# Substitutions in a nanobody designed against a YCII-related protein

The target was a YCII-related domain-containing protein from Gammaproteobacteria.

Target sequence: MDYFAIVCFDVAESADGRAKAGEEHRQRLRDLEAEGRLLTAGPLPRTDAYGRITEGYQGSIIIAAFDSLESARQWAKVDPYNAEGVYMETAVYPYKKVF

Starting nanobody, numbered sequentially along the chain: QVQLVESGGGLVQAGGSLRLSCAASGSTSNIERMGWYRQAPGKQRELVAAIMKDGYTKYADSVKGRFTISRGNAKNTVYLQMNSLSVEDTAVYYCAAIVILPSSSPSIIRYERYWGQGTQVTVSS

Folding the sequences together gives this model.
Amino acid sequence: MDYFAIVCFDVAESADGRAKAGEEHRQRLRDLEAEGRLLTAGPLPRTDAYGRITEGYQGSIIIAAFDSLESARQWAKVDPYNAEGVYMETAVYPYKKVF
Amino acid sequence: QVQLVESGGGLVQAGGSLRLSCAASGSTSNIERMGWYRQAPGKQRELVAAIMKDGYTKYADSVKGRFTISRGNAKNTVYLQMNSLSVEDTAVYYCAAIVILPSSSPSIIRYERYWGQGTQVTVSS
């Protein structure tokens, strides 16, 4: 398995969807962690026009091990946040851990 | 572009059943997800049920065990079977589809969401 960085970008009004699907979303990450496949994951806070952190989230980053780019893409597509319309775009790239 | 047409709404007695239909047309080959949302007067629109291209389903807690989402033979039609209806289920029900937009890069997955015009469901006591 290789690491992949999964960078997700929220729609403008994502707070309700994150609240509704958040526990199911986190359980998927715990499953990866229990398999030793999760390097890190976290939401990306929103910022104002001056770059200051504000309430809510604008995205997520997940770095985890998969067999291929396609398997990482398929895992990302079935995220419960997508059923709630939380993400507008997801970018999936191979990732090399250097530090 | 995707167009969504709902049907099957109406008036029903409490404890009764209804079956909603949603037919998608246009550029339907990239539909990744279809689902049902509802909006009661004075409330926010909320997810009721969704079905993914691979068959995975999700339900709101308030409808689990009573509602079933399924896909028709044509693949571009979804149904919502609503059983054991109560007055709290009264709402306008909207069909939604999430489409993966074409991309030249295998690394990028872009989503766009489309809505139907809605169908009224009214449950009388």

Nothing here was measured: all structures and outcomes are computed predictions.

1. The substitutions I100E, I109T and R113D, all in CDR3, were together predicted to destabilize the complex. In the starting design, which served as the baseline, Ile100 lay against target Lys77, Ile109 against target Arg73 and Lys77, and Arg113 only grazed target Glu84 and Gly85. Ile109 also made a main-chain hydrogen bond with target Thr90. The variant could not be placed reliably on the target, leaving the cause unresolved.

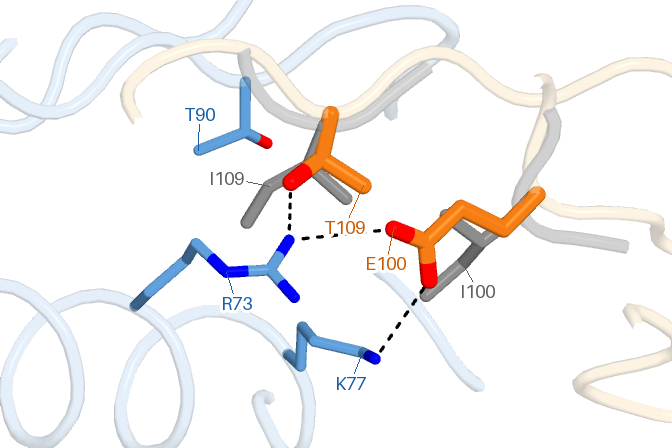
I109T and I100E beside target Arg73, Lys77 and Thr90, with old side chains in gray, new ones in orange and target residues in blue. Here and below, any dashes link polar atoms that lie close in one sampled model; some don't hold up in repeat predictions, and the text doesn't count them.

2. Combining Y56K in CDR2 with Y111R in CDR3 was expected to hurt. Binder Tyr56 had only brushed target Glu24, whereas Tyr111 rested on target Asn82, Tyr87, Met88 and Glu89 and hydrogen-bonded to Asn82. No dependable binding mode emerged. Loss of the well-surrounded ring at 111 seemed the likelier cause, although the substitutions were not separated.

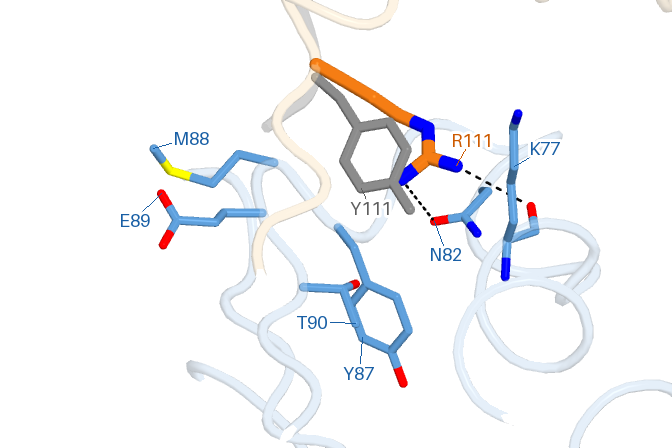
Y111R among target Asn82, Tyr87, Met88 and Glu89.

3. R33K in CDR1 with I108E in CDR3 was predicted to destabilize the complex greatly. Binder Arg33 had hydrogen-bonded to the backbone of target Asn82, and Ile108 had covered Glu89 and Ala91 on a target strand. A carboxylate at 108 might be repelled by Glu89, but the modelled arrangement was too uncertain to confirm this.

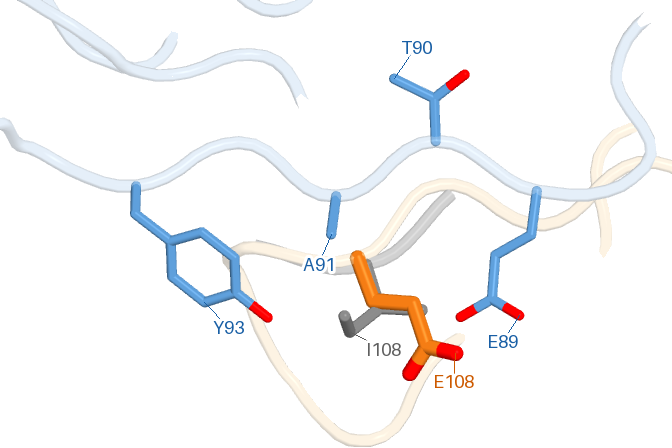
I108E beside target Glu89, Thr90, Ala91 and Tyr93.

4. The variant carrying M52Y in CDR2 and I108N was expected to hurt binding. Binder Met52 had made only glancing contact with target Lys77 and Val78. Tyrosine added bulk there, while asparagine removed the hydrocarbon that Ile108 had laid over target Ala91. Either could have mattered, and no trustworthy geometry was obtained to decide between them.

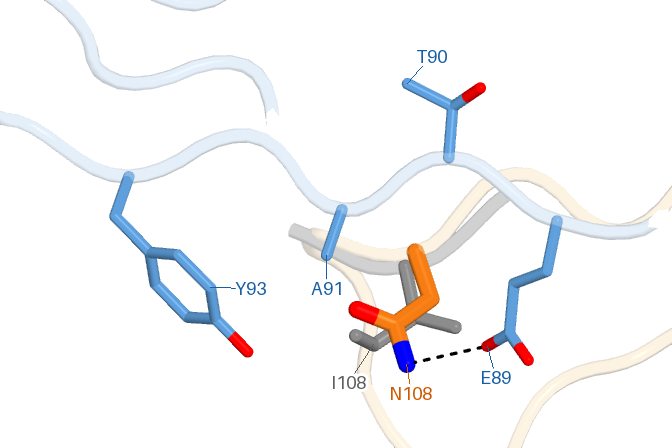
I108N with target Glu89, Ala91 and Tyr93.

5. S107Y and I108H, adjacent in CDR3, were predicted to stabilize the complex and entered the baseline. Binder Tyr107 kept the serine's main-chain hydrogen bond with target Val92 and its contact with Tyr93, and the larger side chain also reached target Leu69. His108 exchanged packing on target Glu89 and Ala91 for hydrogen bonds to Glu89 and Tyr93. These gains apparently outweighed some lost packing by binder Tyr111, though this variant could not apportion the credit.

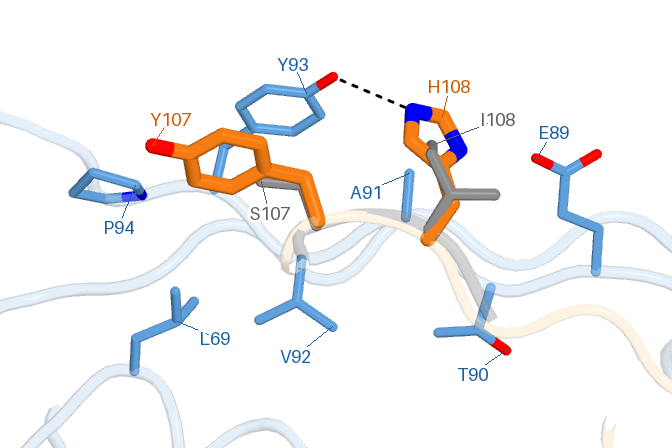
S107Y and I108H with target Leu69, Glu89, Val92 and Tyr93.

6. I100E alone was expected to make little difference and was not retained. Where the isoleucine had leaned on target Lys77, the glutamate formed salt bridges with Arg73 and Lys77 on the target helix. Contacts shifted elsewhere, however: some appeared, while binder Tyr37, Arg45 and Arg113 lost hydrogen bonds. Those losses, or the cost of desolvating charged groups, may have cancelled the benefit of ion pairing.

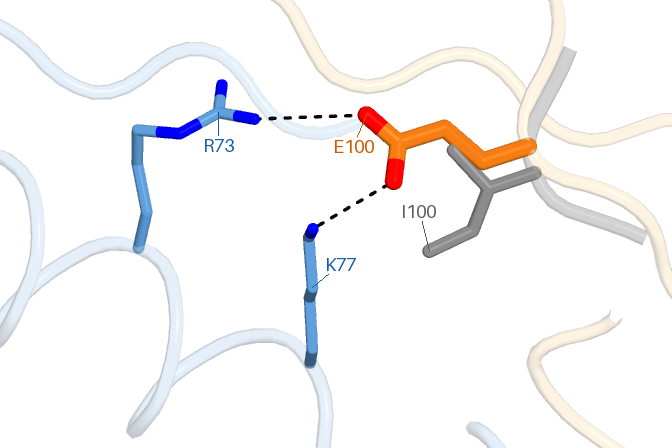
I100E facing target Arg73 and Lys77.

7. R33T together with the CDR2 substitutions K53S and K58Y was expected to help, and all three were carried forward. Binder position 58 gave up a salt bridge with target Glu24; the tyrosine instead lay against that residue and hydrogen-bonded to the backbone of target Lys20. Thr33 lost the arginine's contact with target Ala83, and Ser53 just reached target Val78. Binder Glu32, Leu47 and Asp54 gained packing while some hydrogen bonds elsewhere disappeared, so the benefit may have come from a broader resettling of the interface.

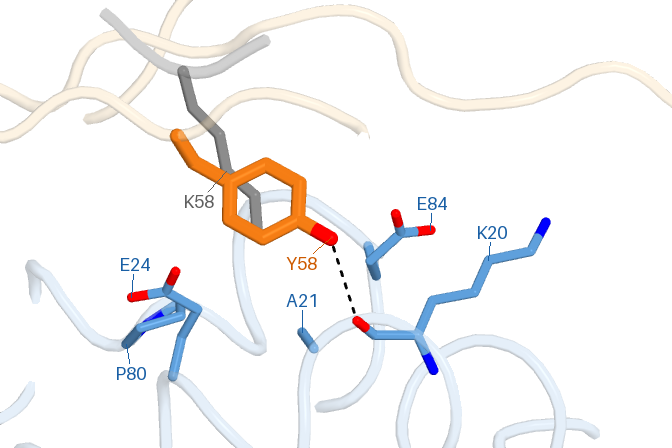
K58Y among target Lys20, Ala21, Glu24, Pro80 and Glu84.

8. The single substitution Y56S was predicted to stabilize the complex greatly and gave the new baseline. Binder Tyr56 had by now been hydrogen-bonding to target Glu24, whereas the serine made no persistent contact. The gains lay nearby: framework Lys64 formed a salt bridge with Glu24, and binder Tyr58 settled against target Glu84. Removing the ring plausibly allowed a better fit around it, even though this also brought binder Asp61 near the like charge of Glu24.

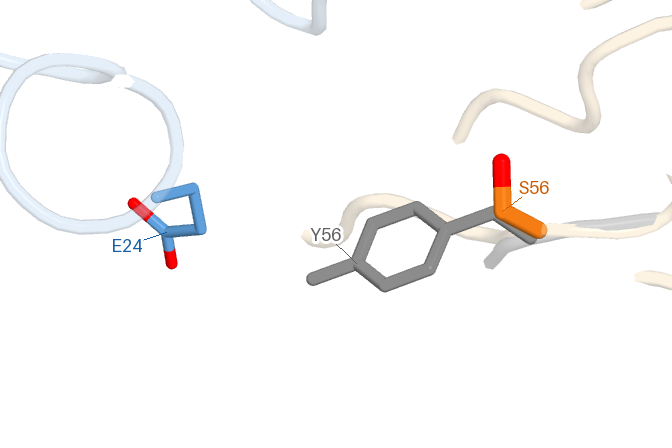
Y56S near target Glu24.

9. E32R, a charge reversal in CDR1, was expected to hurt severely. Both the old and the new side chain touched target Lys77, and the arginine even added a hydrogen bond to its backbone, although binder Tyr111 lost one to target Thr90. The probable explanation was electrostatic: a positive group had replaced a negative one beside a lysine, a penalty that an added hydrogen bond need not repay.

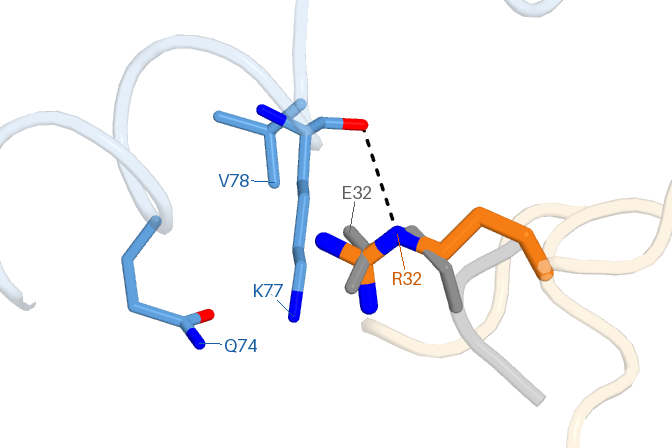
E32R beside target Gln74, Lys77 and Val78.

10. Y107I with R110K, both in CDR3, was predicted to destabilize the complex. Binder Ile107 preserved the main-chain bond and lay against target Val92 and Tyr93, but no longer reached Leu69. Lys110 touched target Glu89 as the arginine had, and binder His108 lost its hydrogen bond to target Tyr93. The contacts pointed toward the shorter side chain at 107, without excluding a role for 110.

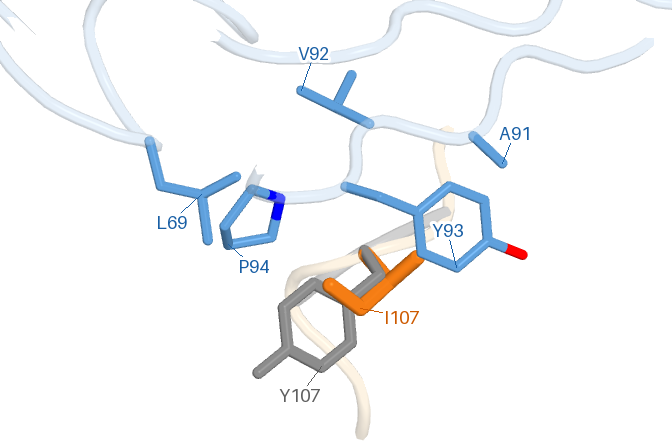
Y107I with target Leu69, Val92 and Tyr93.

11. Together, S56G, Y107T and H108I were expected to hurt. Neither serine nor glycine at binder position 56 held a lasting contact. Thr107 stayed on target Val92 and Tyr93 but fell short of Leu69. Ile108 replaced the histidine's hydrogen bonds with packing on target Glu89 and Ala91 and a backbone hydrogen bond to Arg73. A new salt bridge from binder Arg110 to target Glu89 did not rescue the combination.

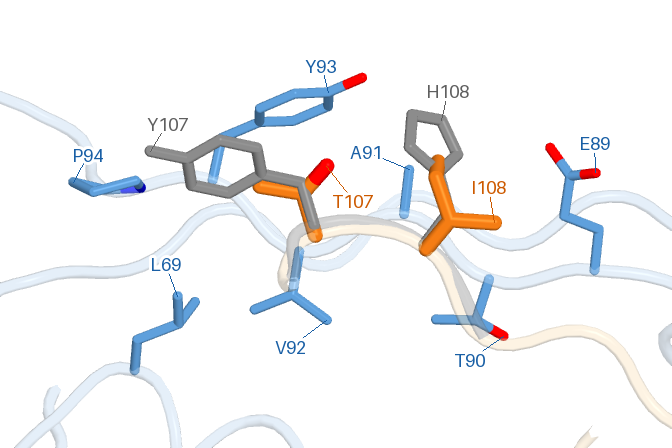
Y107T and H108I with target Leu69, Glu89, Ala91 and Tyr93.

12. A large destabilization was predicted for D54M, in CDR2, combined with Y107G and H108L. In the baseline, Asp54 touched target Val78, Tyr107 spanned target Leu69 and Tyr93, and His108 hydrogen-bonded to target Glu89 and Tyr93. The variant had no well-defined position on the target. Glycine would remove the ring and could loosen a segment paired with the target strand, but its share of the effect remained unknown.

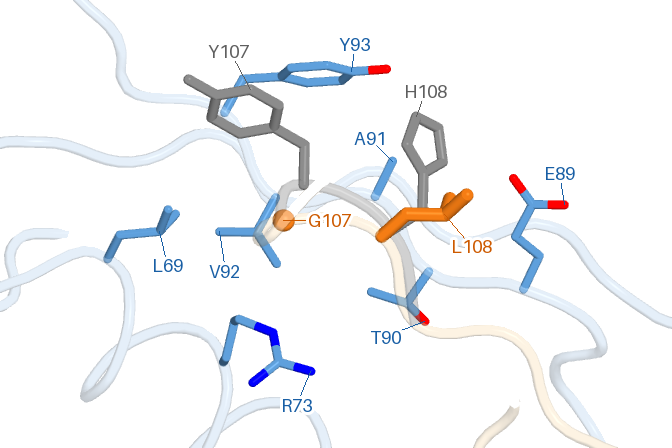
Y107G and H108L near target Leu69, Arg73, Glu89 and Tyr93.

13. Pairing Y107E with H108F was expected to hurt. Binder Glu107 kept the main-chain bond to target Val92 and contact with Tyr93, but lost Leu69. Phe108 covered target Glu89 and Ala91, yet its ring had no polar atoms to reproduce the histidine's hydrogen bonds. Backbone pairing at 107 thus appeared insufficient without suitable side chains.

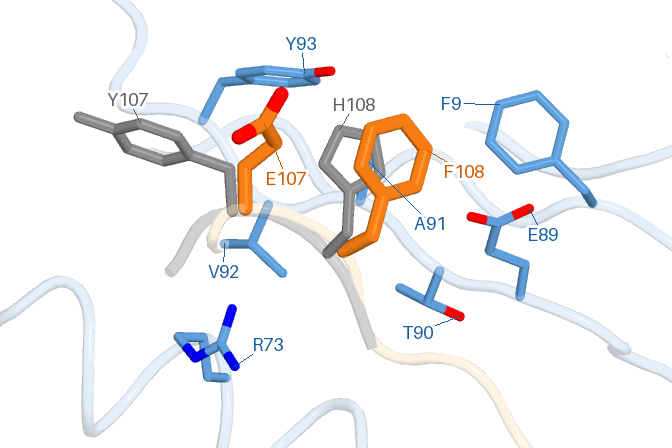
Y107E and H108F beside target Glu89, Ala91, Val92 and Tyr93.

14. Y107M by itself was predicted to destabilize the complex. The methionine retained the contacts with target Leu69 and Tyr93 and the bond to Val92, and it also touched Pro94, so the contacts alone did not explain the result. Reaching Leu69 was evidently not enough. A flat, rigid ring may fit this surface better, and at lower entropic cost, than a flexible chain.

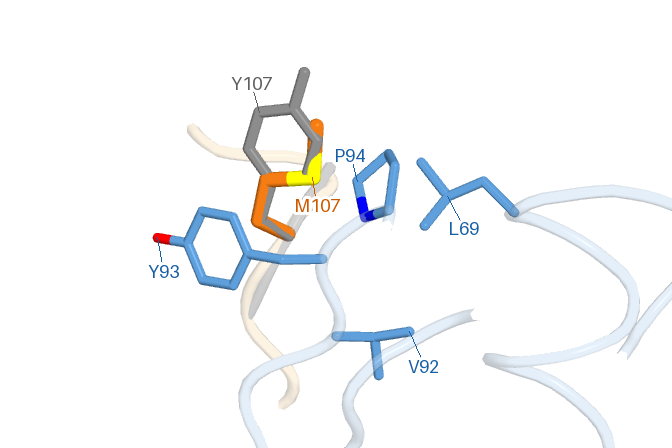
Y107M among target Leu69, Val92, Tyr93 and Pro94.

15. S53D with Y111T was expected to hurt badly. Binder Ser53 had scarcely met target Val78, but Tyr111 had nestled among target Asn82 and Tyr87 through Thr90, with hydrogen bonds to Asn82 and Thr90. Threonine is probably too short to fill that space. With no reliable model of the complex, however, a penalty from the new charge at 53 could not be ruled out.

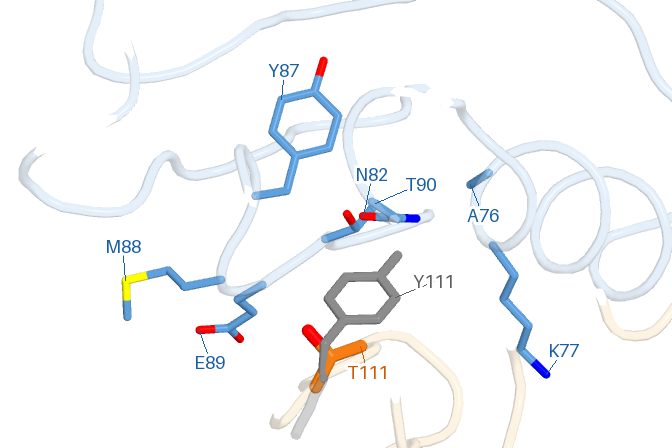
Y111T with target Asn82, Tyr87, Met88 and Thr90.

16. M52V, D54M and Y111A were jointly predicted to destabilize the complex strongly. Binder Met52 and Asp54 had both rested on target Val78, and alanine at 111 removed the ring lying between the target's helix and strand. The variant's orientation was uncertain. The result agreed with the other replacements of Tyr111, though each of those also came with another substitution.

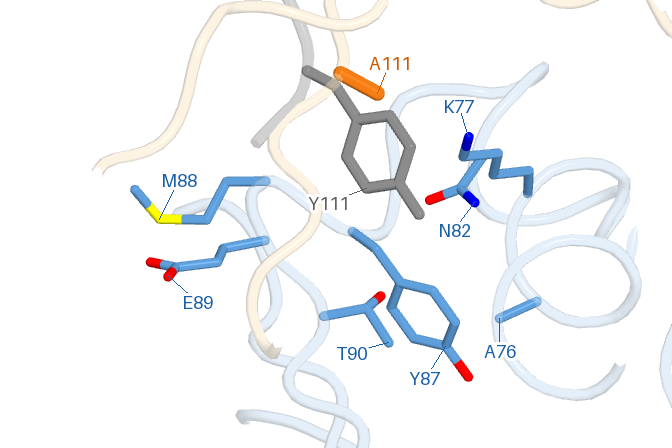
Y111A with target Lys77, Asn82, Met88 and Thr90.

17. The CDR2 pair M52S and Y58M was expected to hurt. Binder Ser52 still touched target Val78, and Met58 still lay on target Ala21, Glu24 and Pro80. Methionine lacks a hydroxyl, however, and the tyrosine's hydrogen bonds to target Glu84 and the Lys20 backbone disappeared, as did the salt bridge from binder Lys64 to Glu24. This suggested that the site rewarded polar bonding as well as packing.

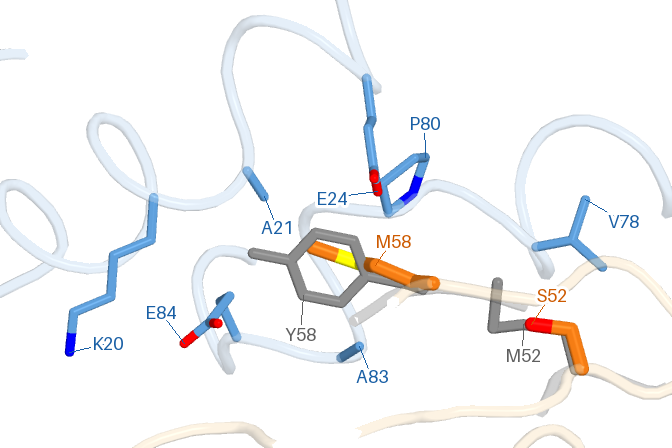
Y58M and M52S with target Lys20, Glu24, Val78, Pro80 and Glu84.

18. For S53F, Y107V and I109Y, the prediction was a greatly destabilized complex. Binder Ile109 had fitted against target Arg73, Lys77 and Thr90 while pairing with the Thr90 backbone, and a tyrosine may have crowded that space. The variant also lost the ring at 107 and added one near target Val78. It yielded no credible placement from which to separate these effects.

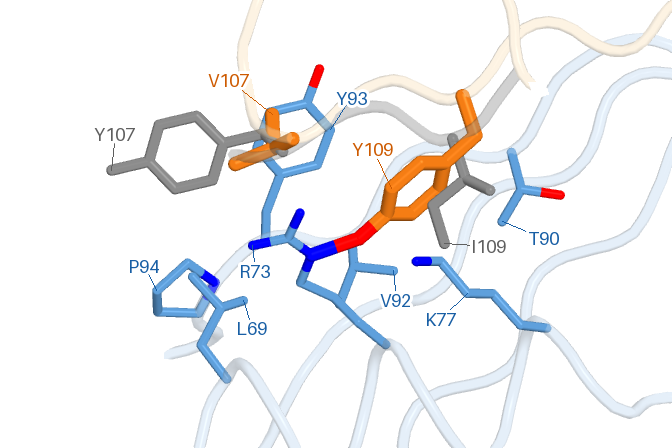
I109Y and Y107V with target Leu69, Arg73, Lys77, Thr90 and Tyr93.

19. S53G, I100E and H108I were together expected to help and were retained. Binder Gly53 remained marginal to target Val78, while Glu100 formed salt bridges with target Arg73 and Lys77. Ile108 traded the histidine's hydrogen bonds for packing on target Glu89 and Ala91 and a backbone bond to Arg73. Binder Glu32 and Arg110 gained salt bridges with target Lys77 and Glu89 respectively, although Tyr111 lost its hold on target Tyr87 and Met88. I100E had been neutral alone and H108I had appeared in an unfavorable variant, so the benefit may have depended on context or on Gly53.

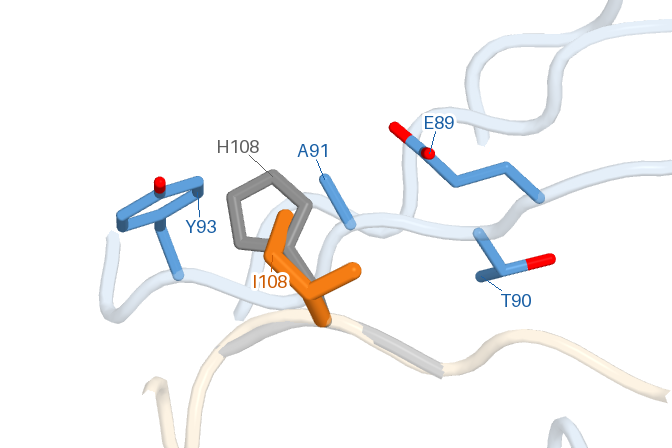
H108I beside target Glu89, Thr90, Ala91 and Tyr93.

Variant 19 was the best design overall, with a confidently modelled interface and a complex predicted to be far more stable than at the start. It carried R33T, K53G, Y56S, K58Y, I100E and S107Y, with position 108 back at isoleucine.

Final sequence: QVQLVESGGGLVQAGGSLRLSCAASGSTSNIETMGWYRQAPGKQRELVAAIMGDGSTYYADSVKGRFTISRGNAKNTVYLQMNSLSVEDTAVYYCAAIVELPSSSPYIIRYERYWGQGTQVTVSS

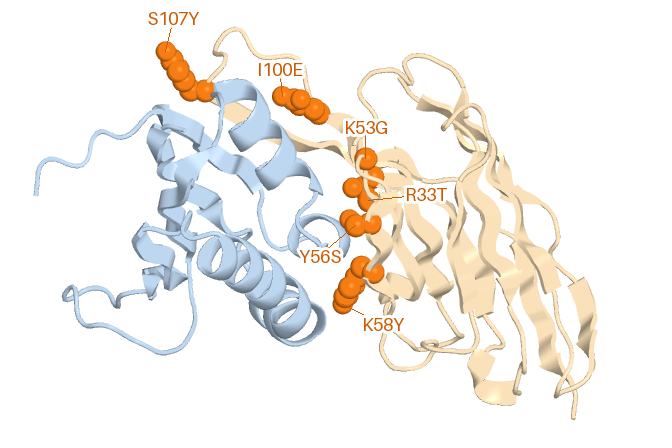
The whole final complex, with the target in pale blue, the binder in pale orange and side chains that differ from the start as orange spheres.

The predictions favored a CDR3 that paired its backbone with the target strand, binder position 107 with Val92 and 109 with Thr90. Tyrosine was preferred at 107, where even methionine with similar contacts fell short. Isoleucine at 109 and tyrosine at 111 also appeared important, on the evidence of combined substitutions only. Position 108 accommodated isoleucine or histidine.

Around this segment, the favored design supplied complementary charges: Glu32 and Glu100 toward the basic patch of target Arg73 and Lys77, Arg110 toward target Glu89, and Lys64 toward target Glu24. In CDR2, the predictions favored a tyrosine at 58 that could both pack and hydrogen-bond, with a small serine at 56. They argued against arginine at 32, a bulky ring at 56 and loss of the ring at 107 and, less directly, against an acid at 108 or replacement of Tyr58, Ile109 or Tyr111.